# Side-chain replacements in an antibody Fv against an ANTAR domain-containing protein

The starting design is an antibody Fv modelled against an ANTAR domain-containing protein from Alphaproteobacteria, possibly a single domain of that protein. All structures and binding outcomes here come from computer prediction, and none is measured experimentally.

Target: MHDRLTEARGVLADSTLHLESLVILAARVVVGQTDDARECGDALEVLRLLDRRPLHVIAAAAFPKGGAA

Starting design: VH: QVQLLESGGKLVKPGGSLRLSCAASGFTFSDYYMIWIRQAPGKGLEWISYINWDGSRKIYADSLMGRFTISRDNAKNSLYLQMNSLRTEDTAVYYCARHAGPKLDPDDDRLGLDHWGQGTLVTVSS VL: DIVMTQSPLSLPVTPGEPASISCRSSQSLLFSGEYNLLEWYLQKPGQSPQLLIYLASNRASGVPDRFSGSGSGTDFTLKISRVEAEDAGVYYCMQDYKAPSTFGGGTKVEIK

Folding the sequences together gives this model.
Amino acid sequence: MHDRLTEARGVLADSTLHLESLVILAARVVVGQTDDARECGDALEVLRLLDRRPLHVIAAAAFPKGGAA
Amino acid sequence: QVQLLESGGKLVKPGGSLRLSCAASGFTFSDYYMIWIRQAPGKGLEWISYINWDGSRKIYADSLMGRFTISRDNAKNSLYLQMNSLRTEDTAVYYCARHAGPKLDPDDDRLGLDHWGQGTLVTVSS
Amino acid sequence: DIVMTQSPLSLPVTPGEPASISCRSSQSLLFSGEYNLLEWYLQKPGQSPQLLIYLASNRASGVPDRFSGSGSGTDFTLKISRVEAEDAGVYYCMQDYKAPSTFGGGTKVEIK
């Protein structure tokens, strides 16, 4: 049985060895599987920085009723 | 529609320098990672350089030995490759390509070099 | 660097028959038990390469369903169920697991 969280943490720890697409996938795994709120927050920040869009745009896409100008 | 157009390829002497350009249109250029790939006559594809959307991260194939520099100008929708200390083995068609990531939608896992330019020929010869 | 090895080097095919191309990587391309960071490209004669398959098995937009990718880890296969004349060209695999990305040496598909 593979530990997906441990593998994802490994990619993030050596992120300079990977293209940003794999780093994004690893950050998604951490967000979905960690019980550590600090680690989850750090992974969400990685997603925000690599996705190039601010969190309000990401949140609006997840919750389509959101956002006034 | 997405278009990428390389230019600047020409005949240069060994030891010379040359700058290639790639003009992008039909998409938001600043959202995409960009890659240079080359193909020597009659040979296969060689990935040579990568730049992320704001230019803060650049990666080069070891075979370049520090002689090439990738850059981008998002205001001009343009990608560049500065080639220095050119050698005969650098003779190739040079392609620019767009990488499909990143995506906002976590269900959109599209990856890969989804659009390529037509290429520009660089010939390094005495 | 991850070395990508393709076979065969050349593949002559009769139209309407199947074709199969192998790609092997020097290390696993599997991430999270789910994502194989491998792509397939076709370069038709006189053209730029085009993306056929991403994540080992997903067809890119506009790619006919006669193309299929399979495999995991270090061993990957591209299959064409019934080759057409327009499928002639050189097929390349590429890994996106580790920078720098690397291509296989190519498989030339020729129509007999």
């Amino acid at each position: 049985m593979h530990d997906r969280l441990t593998e994802a943490r490994g990619v993030l720890a050596d992120s300079t060895l990977h293209l940003e697409s794999l780093v994004i996938l690893a950050a998604r795994v951490v967000v979905g599987q960690t019980d550590d709120a600090r680690e989850c927050g750090d992974a969400l920040e990685v997603l925000r920085l690599l996705d190039r869009r601010p969190l309000h745009v990401i949140a609006a896409a997840a919750f389509p009723k959101g956002g006034a100008a | 529609q997405v278009q990428l157009l390389e230019s600047g390829g020409k005949l240069v002497k060994p030891g010379g320098s040359l700058r290639l350009s790639c003009a992008a249109s039909g998409f938001t250029f600043s959202d995409y990672y960009m890659i240079w790939i080359r193909q020597a006559p009659g040979k296969g594809l060689e990935w040579i350089s990568y730049i992320n959307w704001d230019g803060s991260r650049k990666i080069y194939a070891d075979s370049l030995m520090g002689r090439f520099t990738i850059s981008r100008d998002n205001a001009k929708n343009s990608l560049y490759l500065q080639m220095n200390s050119l050698r005969t083995e650098d003779t190739a068609v040079y392609y620019c390509a767009r990488h499909a990531g990143p995506k906002l939608d976590p269900d959109d896992d599209r990856l890969g070099l989804d659009h390529w330019g037509q290429g520009t020929l660089v010939t390094v010869s005495s | 660097d991850i070395v990508m090895t393709q076979s065969p080097l050349s593949l002559p095919v009769t139209p309407g028959e199947p074709a199969s191309i192998s790609c092997r990587s020097s290390q696993s391309l599997l991430f999270s038990g789910e994502y194989n960071l491998l792509e397939w490209y076709l370069q038709k004669p006189g053209q730029s390469p085009q993306l056929l398959i991403y994540l080992a098995s997903n067809r890119a937009s506009g790619v006919p369903d006669r193309f299929s990718g399979s495999g995991s880890g270090t061993d990957f296969t591209l299959k064409i169920s019934r080759v057409e004349a327009e499928d002639a060209g050189v097929y390349y695999c590429m890994q996106d697991y580790k920078a720098p990305s690397t291509f296989g040496g190519g498989t030339k598909v020729e129509i007999k």

Residues are numbered sequentially along each chain, with antibody residues marked VH or VL. In CDR-L1, VL Phe31 lies against a largely nonpolar helical surface that includes target Val11, Leu22 and Leu25, while VL Glu34 pairs with target Arg4. CDR-L3 follows the target backbone at Leu17 and His18. VH Tyr33, Tyr50 and Arg57 surround target Glu20, and CDR-H3 reaches target Ile24 and Arg28.

Each candidate is built from, and compared with, the best design so far, called the parent.

## VL Leu37 to Asp

Replacing VL Leu37 with Asp gives a candidate predicted to bind worse. The leucine, in CDR-L1, only grazes target Leu22, and with aspartate the model finds no reliable binding arrangement. A charge beside this nonpolar surface is probably costly, since it must shed water without gaining a partner.

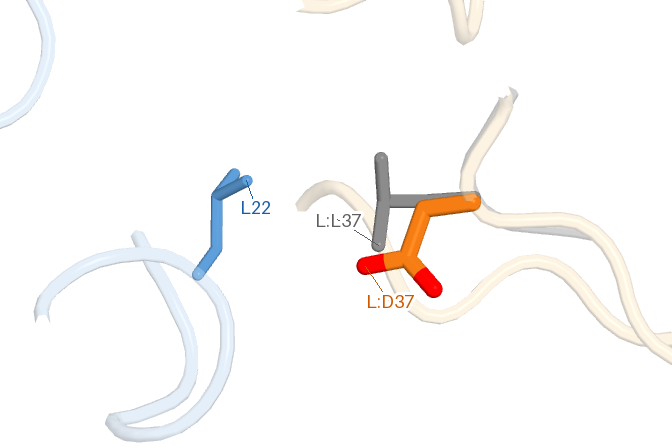
VL Leu37 to Asp beside target Leu22, with the old side chain in gray, the new one in orange and the target in blue. Each close-up shows one of several predicted models, with close polar atoms joined by dashes; the description keeps to bonds found in a majority of the models.

## VH Trp53 to Asn and VL Glu34 to Trp

Changing VH Trp53 to Asn and VL Glu34 to Trp is inferior by the score. In the parent, the CDR-H2 tryptophan rests against target Arg52 and the glutamate forms a salt bridge with target Arg4. The candidate cannot be placed confidently. Losing either the broad ring or the charge pair could be responsible.

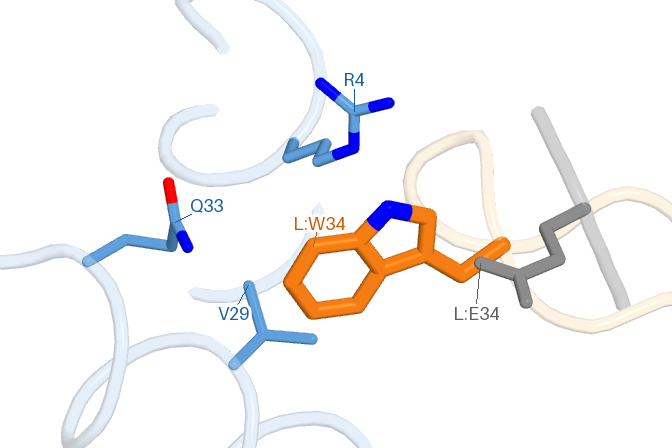
VL Glu34 to Trp, with target Arg4, Val29 and Gln33.

## VH Lys103 to Gly and VH Asp105 to Phe

With VH Lys103 changed to Gly and VH Asp105 to Phe, the Fv is predicted to bind better. Both lie in CDR-H3. Glycine keeps the lysine's hydrogen bond to target Arg28, which needs only the backbone. The aspartate has no stable contact, whereas phenylalanine packs against target Val57 and Ala61, and VH Pro102 now reaches target Leu25.

Added nonpolar contact may help, as may removing a positive charge near an arginine, but the two effects cannot be separated. This candidate becomes the parent.

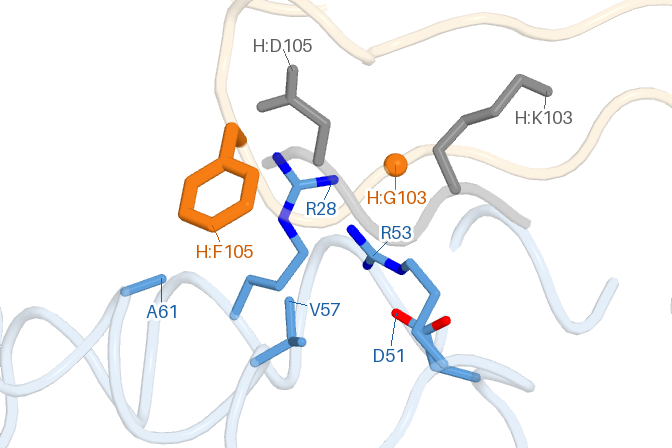
VH Lys103 to Gly and VH Asp105 to Phe, with target Arg28, Val57 and Ala61.

## VH Tyr33 to Phe

Replacing VH Tyr33 with Phe leaves predicted binding about the same. This CDR-H1 ring still lies against target Glu20 and now also meets target Ser21, suggesting that the hydroxyl is dispensable. The parent is retained.

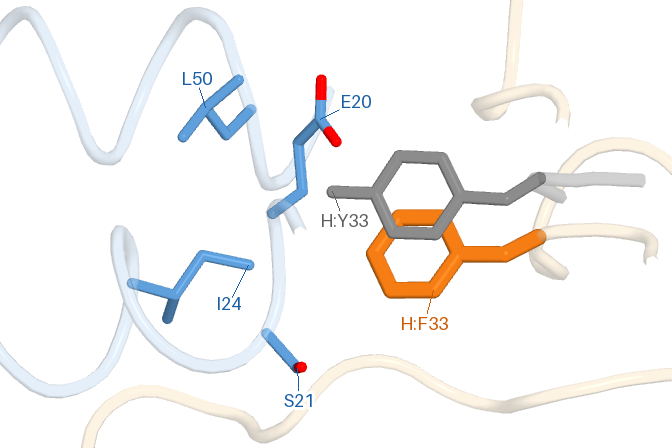
VH Tyr33 to Phe, with target Glu20 and Ser21.

## VH Asn52 to His

The candidate with His for VH Asn52 is predicted to bind worse. In CDR-H2, asparagine lightly touches target Glu20, while histidine packs against target Leu50 instead. The small amide may suit the space beside the glutamate better than a ring does.

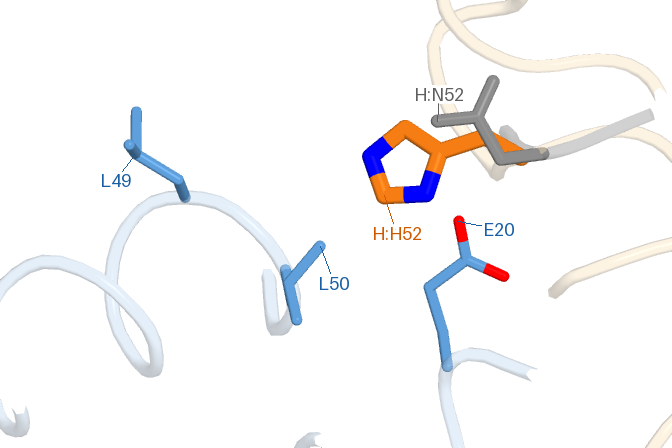
VH Asn52 to His, with target Glu20 and Leu50.

## VH Arg57 to Gln and VL Tyr35 to Gly

Together, VH Arg57 to Gln and VL Tyr35 to Gly are far inferior by the score. The arginine forms a salt bridge with target Glu20 and hydrogen bonds to the backbone of target Thr16 and His18. Shorter and neutral, glutamine only brushes that loop. Glycine gives up the tyrosine's packing on target Leu25, and VH Tyr50 also loses contacts with the glutamate. With both chains affected, neither replacement can be singled out.

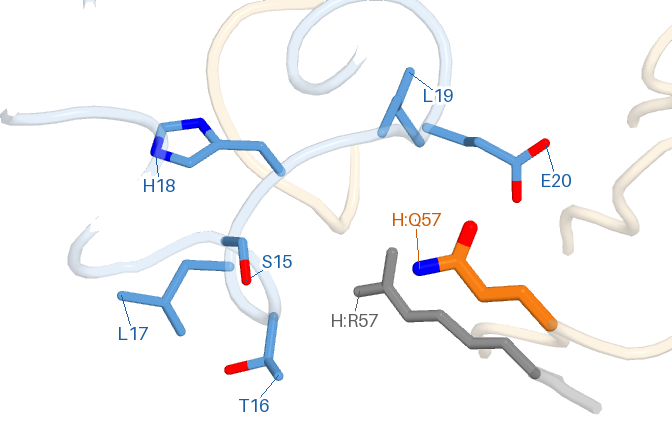
VH Arg57 to Gln, with target Thr16, His18 and Glu20.

## VL Ala99 to Leu

Changing VL Ala99 to Leu makes little difference to the score. This CDR-L3 position keeps its backbone hydrogen bond to the backbone of target Leu17, and its packing extends from target His18 to Leu17 and Leu19. Meanwhile, VH Asn52 engages target Glu20 as VH Tyr50 releases it. Gains and losses may cancel, and alanine stays.

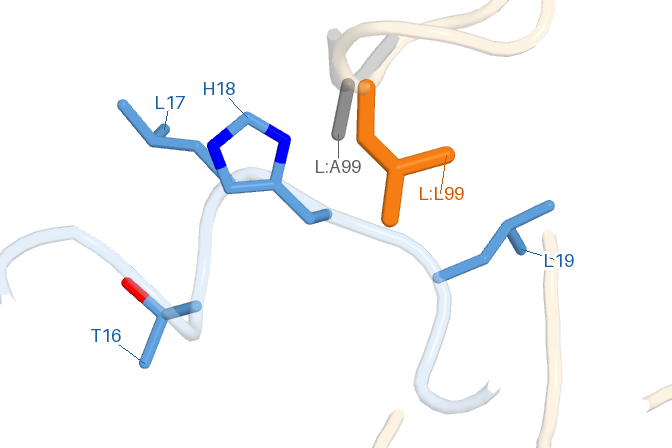
VL Ala99 to Leu near target Leu17, His18 and Leu19, with the parent overlaid on the new pose.

## VH Tyr33 to His and VH Tyr50 to Gln

A candidate combining VH Tyr33 to His with VH Tyr50 to Gln is predicted to bind far worse. Both tyrosines pack against target Glu20, and VH Tyr50 also hydrogen bonds to it and covers target Leu19. No dependable complex emerges for the candidate. The smaller polar side chains probably enclose this loop poorly, though their individual effects are unknown.

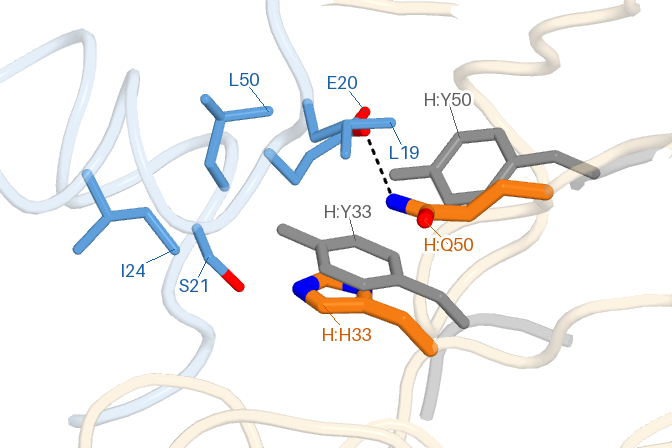
VH Tyr33 to His and VH Tyr50 to Gln, with target Leu19, Glu20 and Ser21.

## VL Ala99 to Gly

When VL Ala99 becomes Gly, predicted binding is far worse. Alanine supplies the backbone bond to target Leu17 and packs against target His18; with glycine, the Fv's position becomes uncertain. Since leucine is tolerated, the site probably needs a side chain to provide some packing and restrain the backbone.

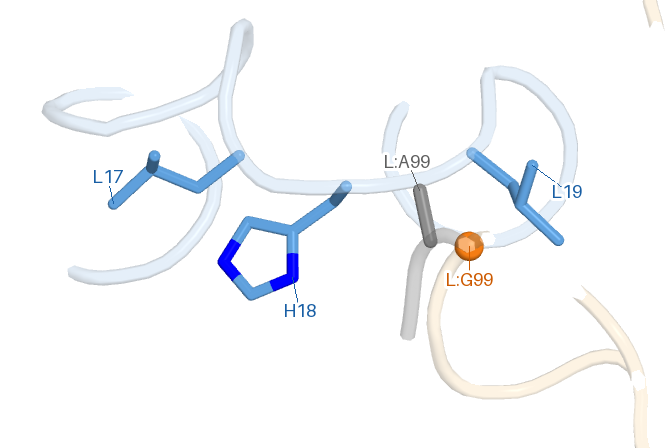
VL Ala99 to Gly, with target Leu17, His18 and Leu19.

## VH Pro102 to Thr

Replacing VH Pro102 with Thr proves inferior by the score. Proline fits against target Ser21, Ile24 and Leu25, whereas threonine merely skims target Arg52. The neighbouring bond from VH Gly103 to target Arg28 disappears too. The proline ring likely both covers the helix and holds CDR-H3 in shape.

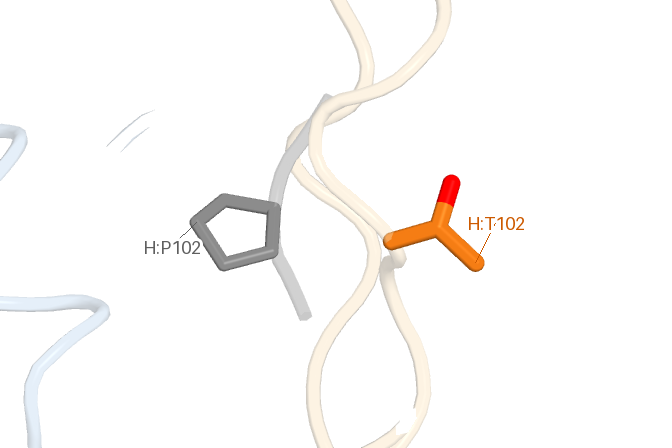
VH Pro102 to Thr, with the parent overlaid on the new pose and no target residue near enough to draw.

## VL Ser101 to Asn

With Asn in place of VL Ser101, the Fv is predicted to bind far worse. Both residues make only slight contact with target Leu19, so the direct contact does not explain the result. However, VL Ala99 loses its backbone bond to target Leu17, and VL Tyr97 stops packing against target His18. The larger side chain may distort CDR-L3.

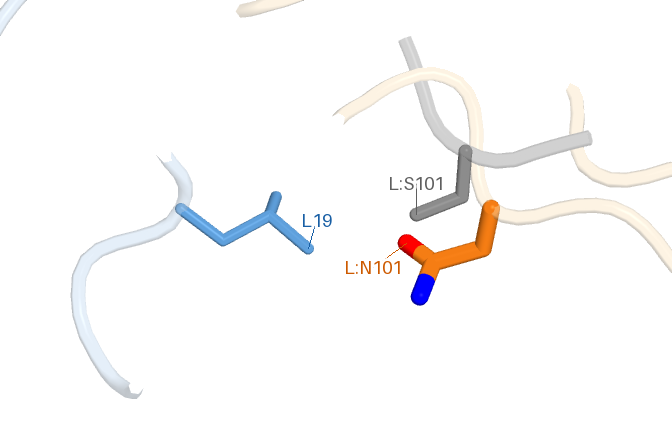
VL Ser101 to Asn, with target Leu19.

## VL Ser32 to Thr

Changing VL Ser32 to Thr is superior by the score. In CDR-L1, the serine's backbone hydrogen bonds to target Arg4 and Glu7. Threonine keeps the bond to the glutamate and packs against both residues, although VL Phe31 loses touch with target Val29. The added methyl group plausibly improves the fit against the helix. The replacement is carried forward.

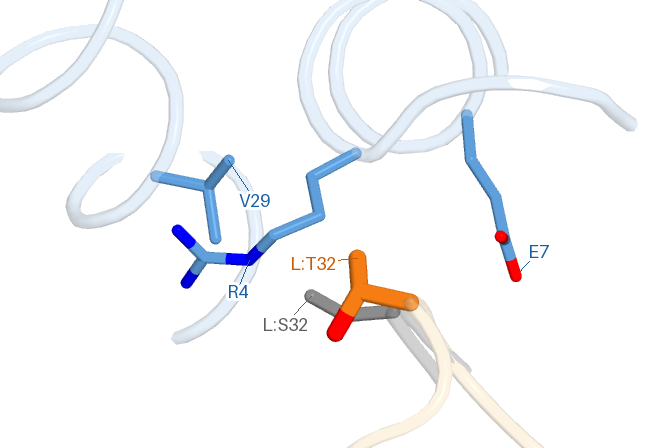
VL Ser32 to Thr, with target Arg4, Glu7 and Val29.

## VL Asp96 to Glu

The candidate with Glu for VL Asp96 is predicted to bind worse. Both acids pack against target Leu19 from CDR-L3. Nearby, VH Trp47 gains contact with that leucine, and VH Arg57 shifts along the target loop. These small changes offer no clear explanation.

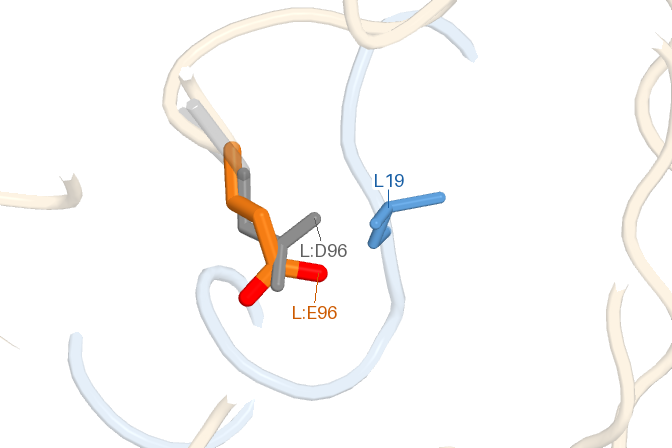
VL Asp96 to Glu, with target Leu19.

## VH Leu104 to Thr

Replacing VH Leu104 with Thr yields better predicted binding. In this parent, the leucine only grazes target Asp51 and Arg53, and threonine makes no lasting contact at all. Elsewhere, the VH Pro102 backbone gains a hydrogen bond to target Ser21, VH Asn52 bonds to target Glu20, and VH Asp108 takes over from VH Asp109 in the salt bridge with target Arg28. The benefit therefore seems indirect, perhaps from CDR-H3 settling differently. This candidate is the new parent.

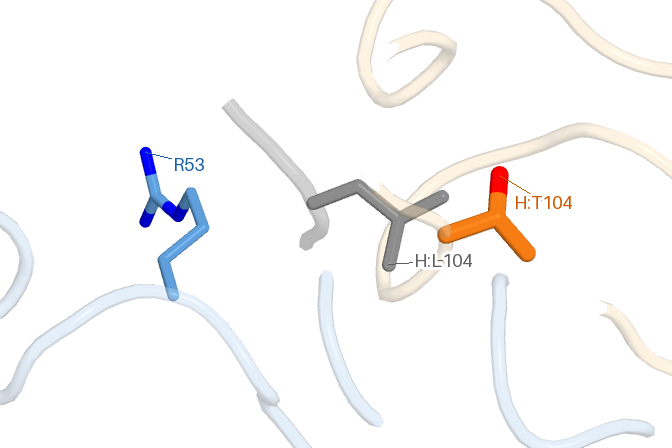
VH Leu104 to Thr, with target Arg53.

## VH Trp53 to Val and VL Thr32 to Glu

Pairing VH Trp53 to Val with VL Thr32 to Glu is far inferior by the score. Tryptophan spans target Leu50 and Arg52, but valine reaches only the arginine. The new glutamate touches more of the target's first helix than threonine does, yet brings its negative charge close to target Glu7. Repulsion, lost ring packing or both may outweigh the extra contacts.

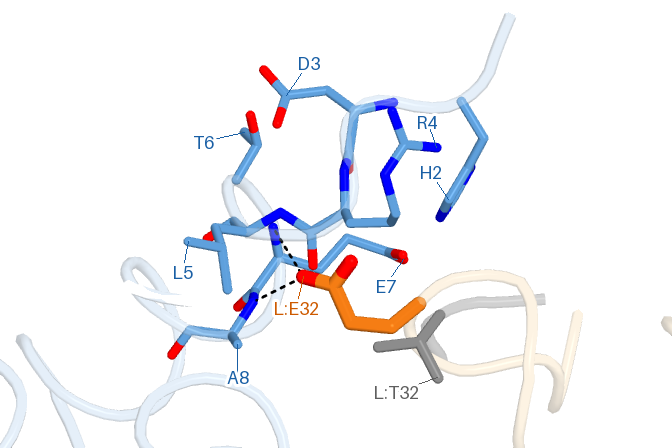
VL Thr32 to Glu, with target Arg4, Leu5, Glu7 and Ala8.

## VL Leu30 to Val

Changing VL Leu30 to Val leaves the score essentially level. Leucine brushes target His2 and Glu7, and valine only the latter, while VL Phe31 regains target Val29. This CDR-L1 position appears peripheral, and the parent keeps its leucine.

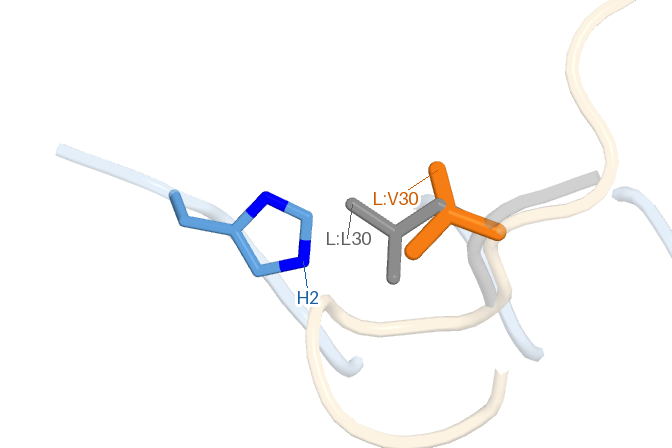
VL Leu30 to Val, with target His2.

## VL Tyr97 to Phe

With VL Tyr97 replaced by Phe, the Fv is predicted to bind about as well. Either ring packs against target His18 and Leu22, and the hydrogen bond to the histidine survives because it comes from the CDR-L3 backbone. The hydroxyl seems to add little, and the parent stands.

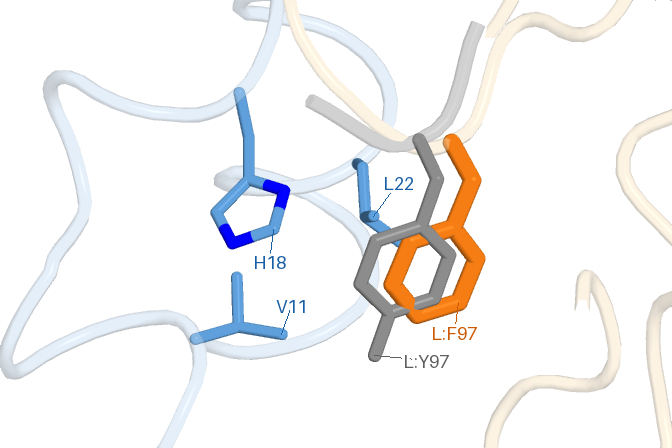
VL Tyr97 to Phe, with target Val11, His18 and Leu22.

## VH His99 to Phe

Replacing VH His99 with Phe produces no clear change in predicted binding. Histidine, at the base of CDR-H3, scarcely reaches target Leu19. Phenylalanine packs against that leucine and target Ser21, but VL Ala99 loses its own contact with the leucine, so one contact may simply substitute for another. The replacement is not kept.

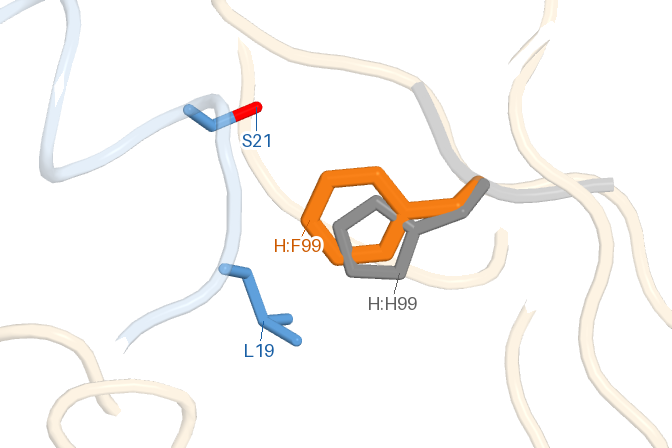
VH His99 to Phe, with target Leu19 and Ser21.

## The resulting design

The best design carries VH Lys103 to Gly, VH Leu104 to Thr, VH Asp105 to Phe and VL Ser32 to Thr. It is predicted to bind far better than the starting Fv, and its interface is modelled with confidence.

Final design: VH: QVQLLESGGKLVKPGGSLRLSCAASGFTFSDYYMIWIRQAPGKGLEWISYINWDGSRKIYADSLMGRFTISRDNAKNSLYLQMNSLRTEDTAVYYCARHAGPGTFPDDDRLGLDHWGQGTLVTVSS VL: DIVMTQSPLSLPVTPGEPASISCRSSQSLLFTGEYNLLEWYLQKPGQSPQLLIYLASNRASGVPDRFSGSGSGTDFTLKISRVEAEDAGVYYCMQDYKAPSTFGGGTKVEIK

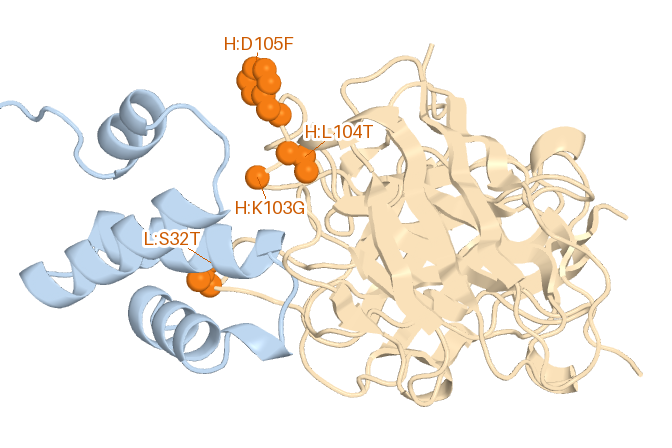
The final complex, with the target in pale blue, the Fv in pale orange and the side chains that differ from the start as orange spheres.

## What this target wants from a binder

The predictions favor nonpolar cover for the helical surface around target Leu22, Ile24 and Leu25, supplied by VL Phe31, Tyr35 and Leu37 and VH Pro102. Around target Glu20, they favor aromatic rings at VH 33 and 50, a small amide at VH 52 and the positive charge of VH Arg57. VH Trp53 covers target Leu50 and Arg52, while VL Glu34 and VH Asp108 pair with target Arg4 and Arg28. Several of these roles are inferred from contacts or paired replacements alone.

Along target Leu17 to Leu19, the models prefer a CDR-L3 that keeps its backbone hydrogen bonds, with an aromatic ring at VL 97, alanine or leucine at VL 99, aspartate at VL 96 and serine at VL 101. They also favor threonine at VL 32 and the Gly-Thr-Phe stretch at VH 103 to 105, although the phenylalanine's early contacts are not among the main ones in the final complex.

The predictions argue against a charge beside target Leu22, glycine at VL 99, extra bulk at VL 101 or VH 52, loss of VH Pro102 and, less certainly, an acid near target Glu7. Throughout, they reward added contact only some of the time, and tend to penalize replacements that disturb the existing loop contacts.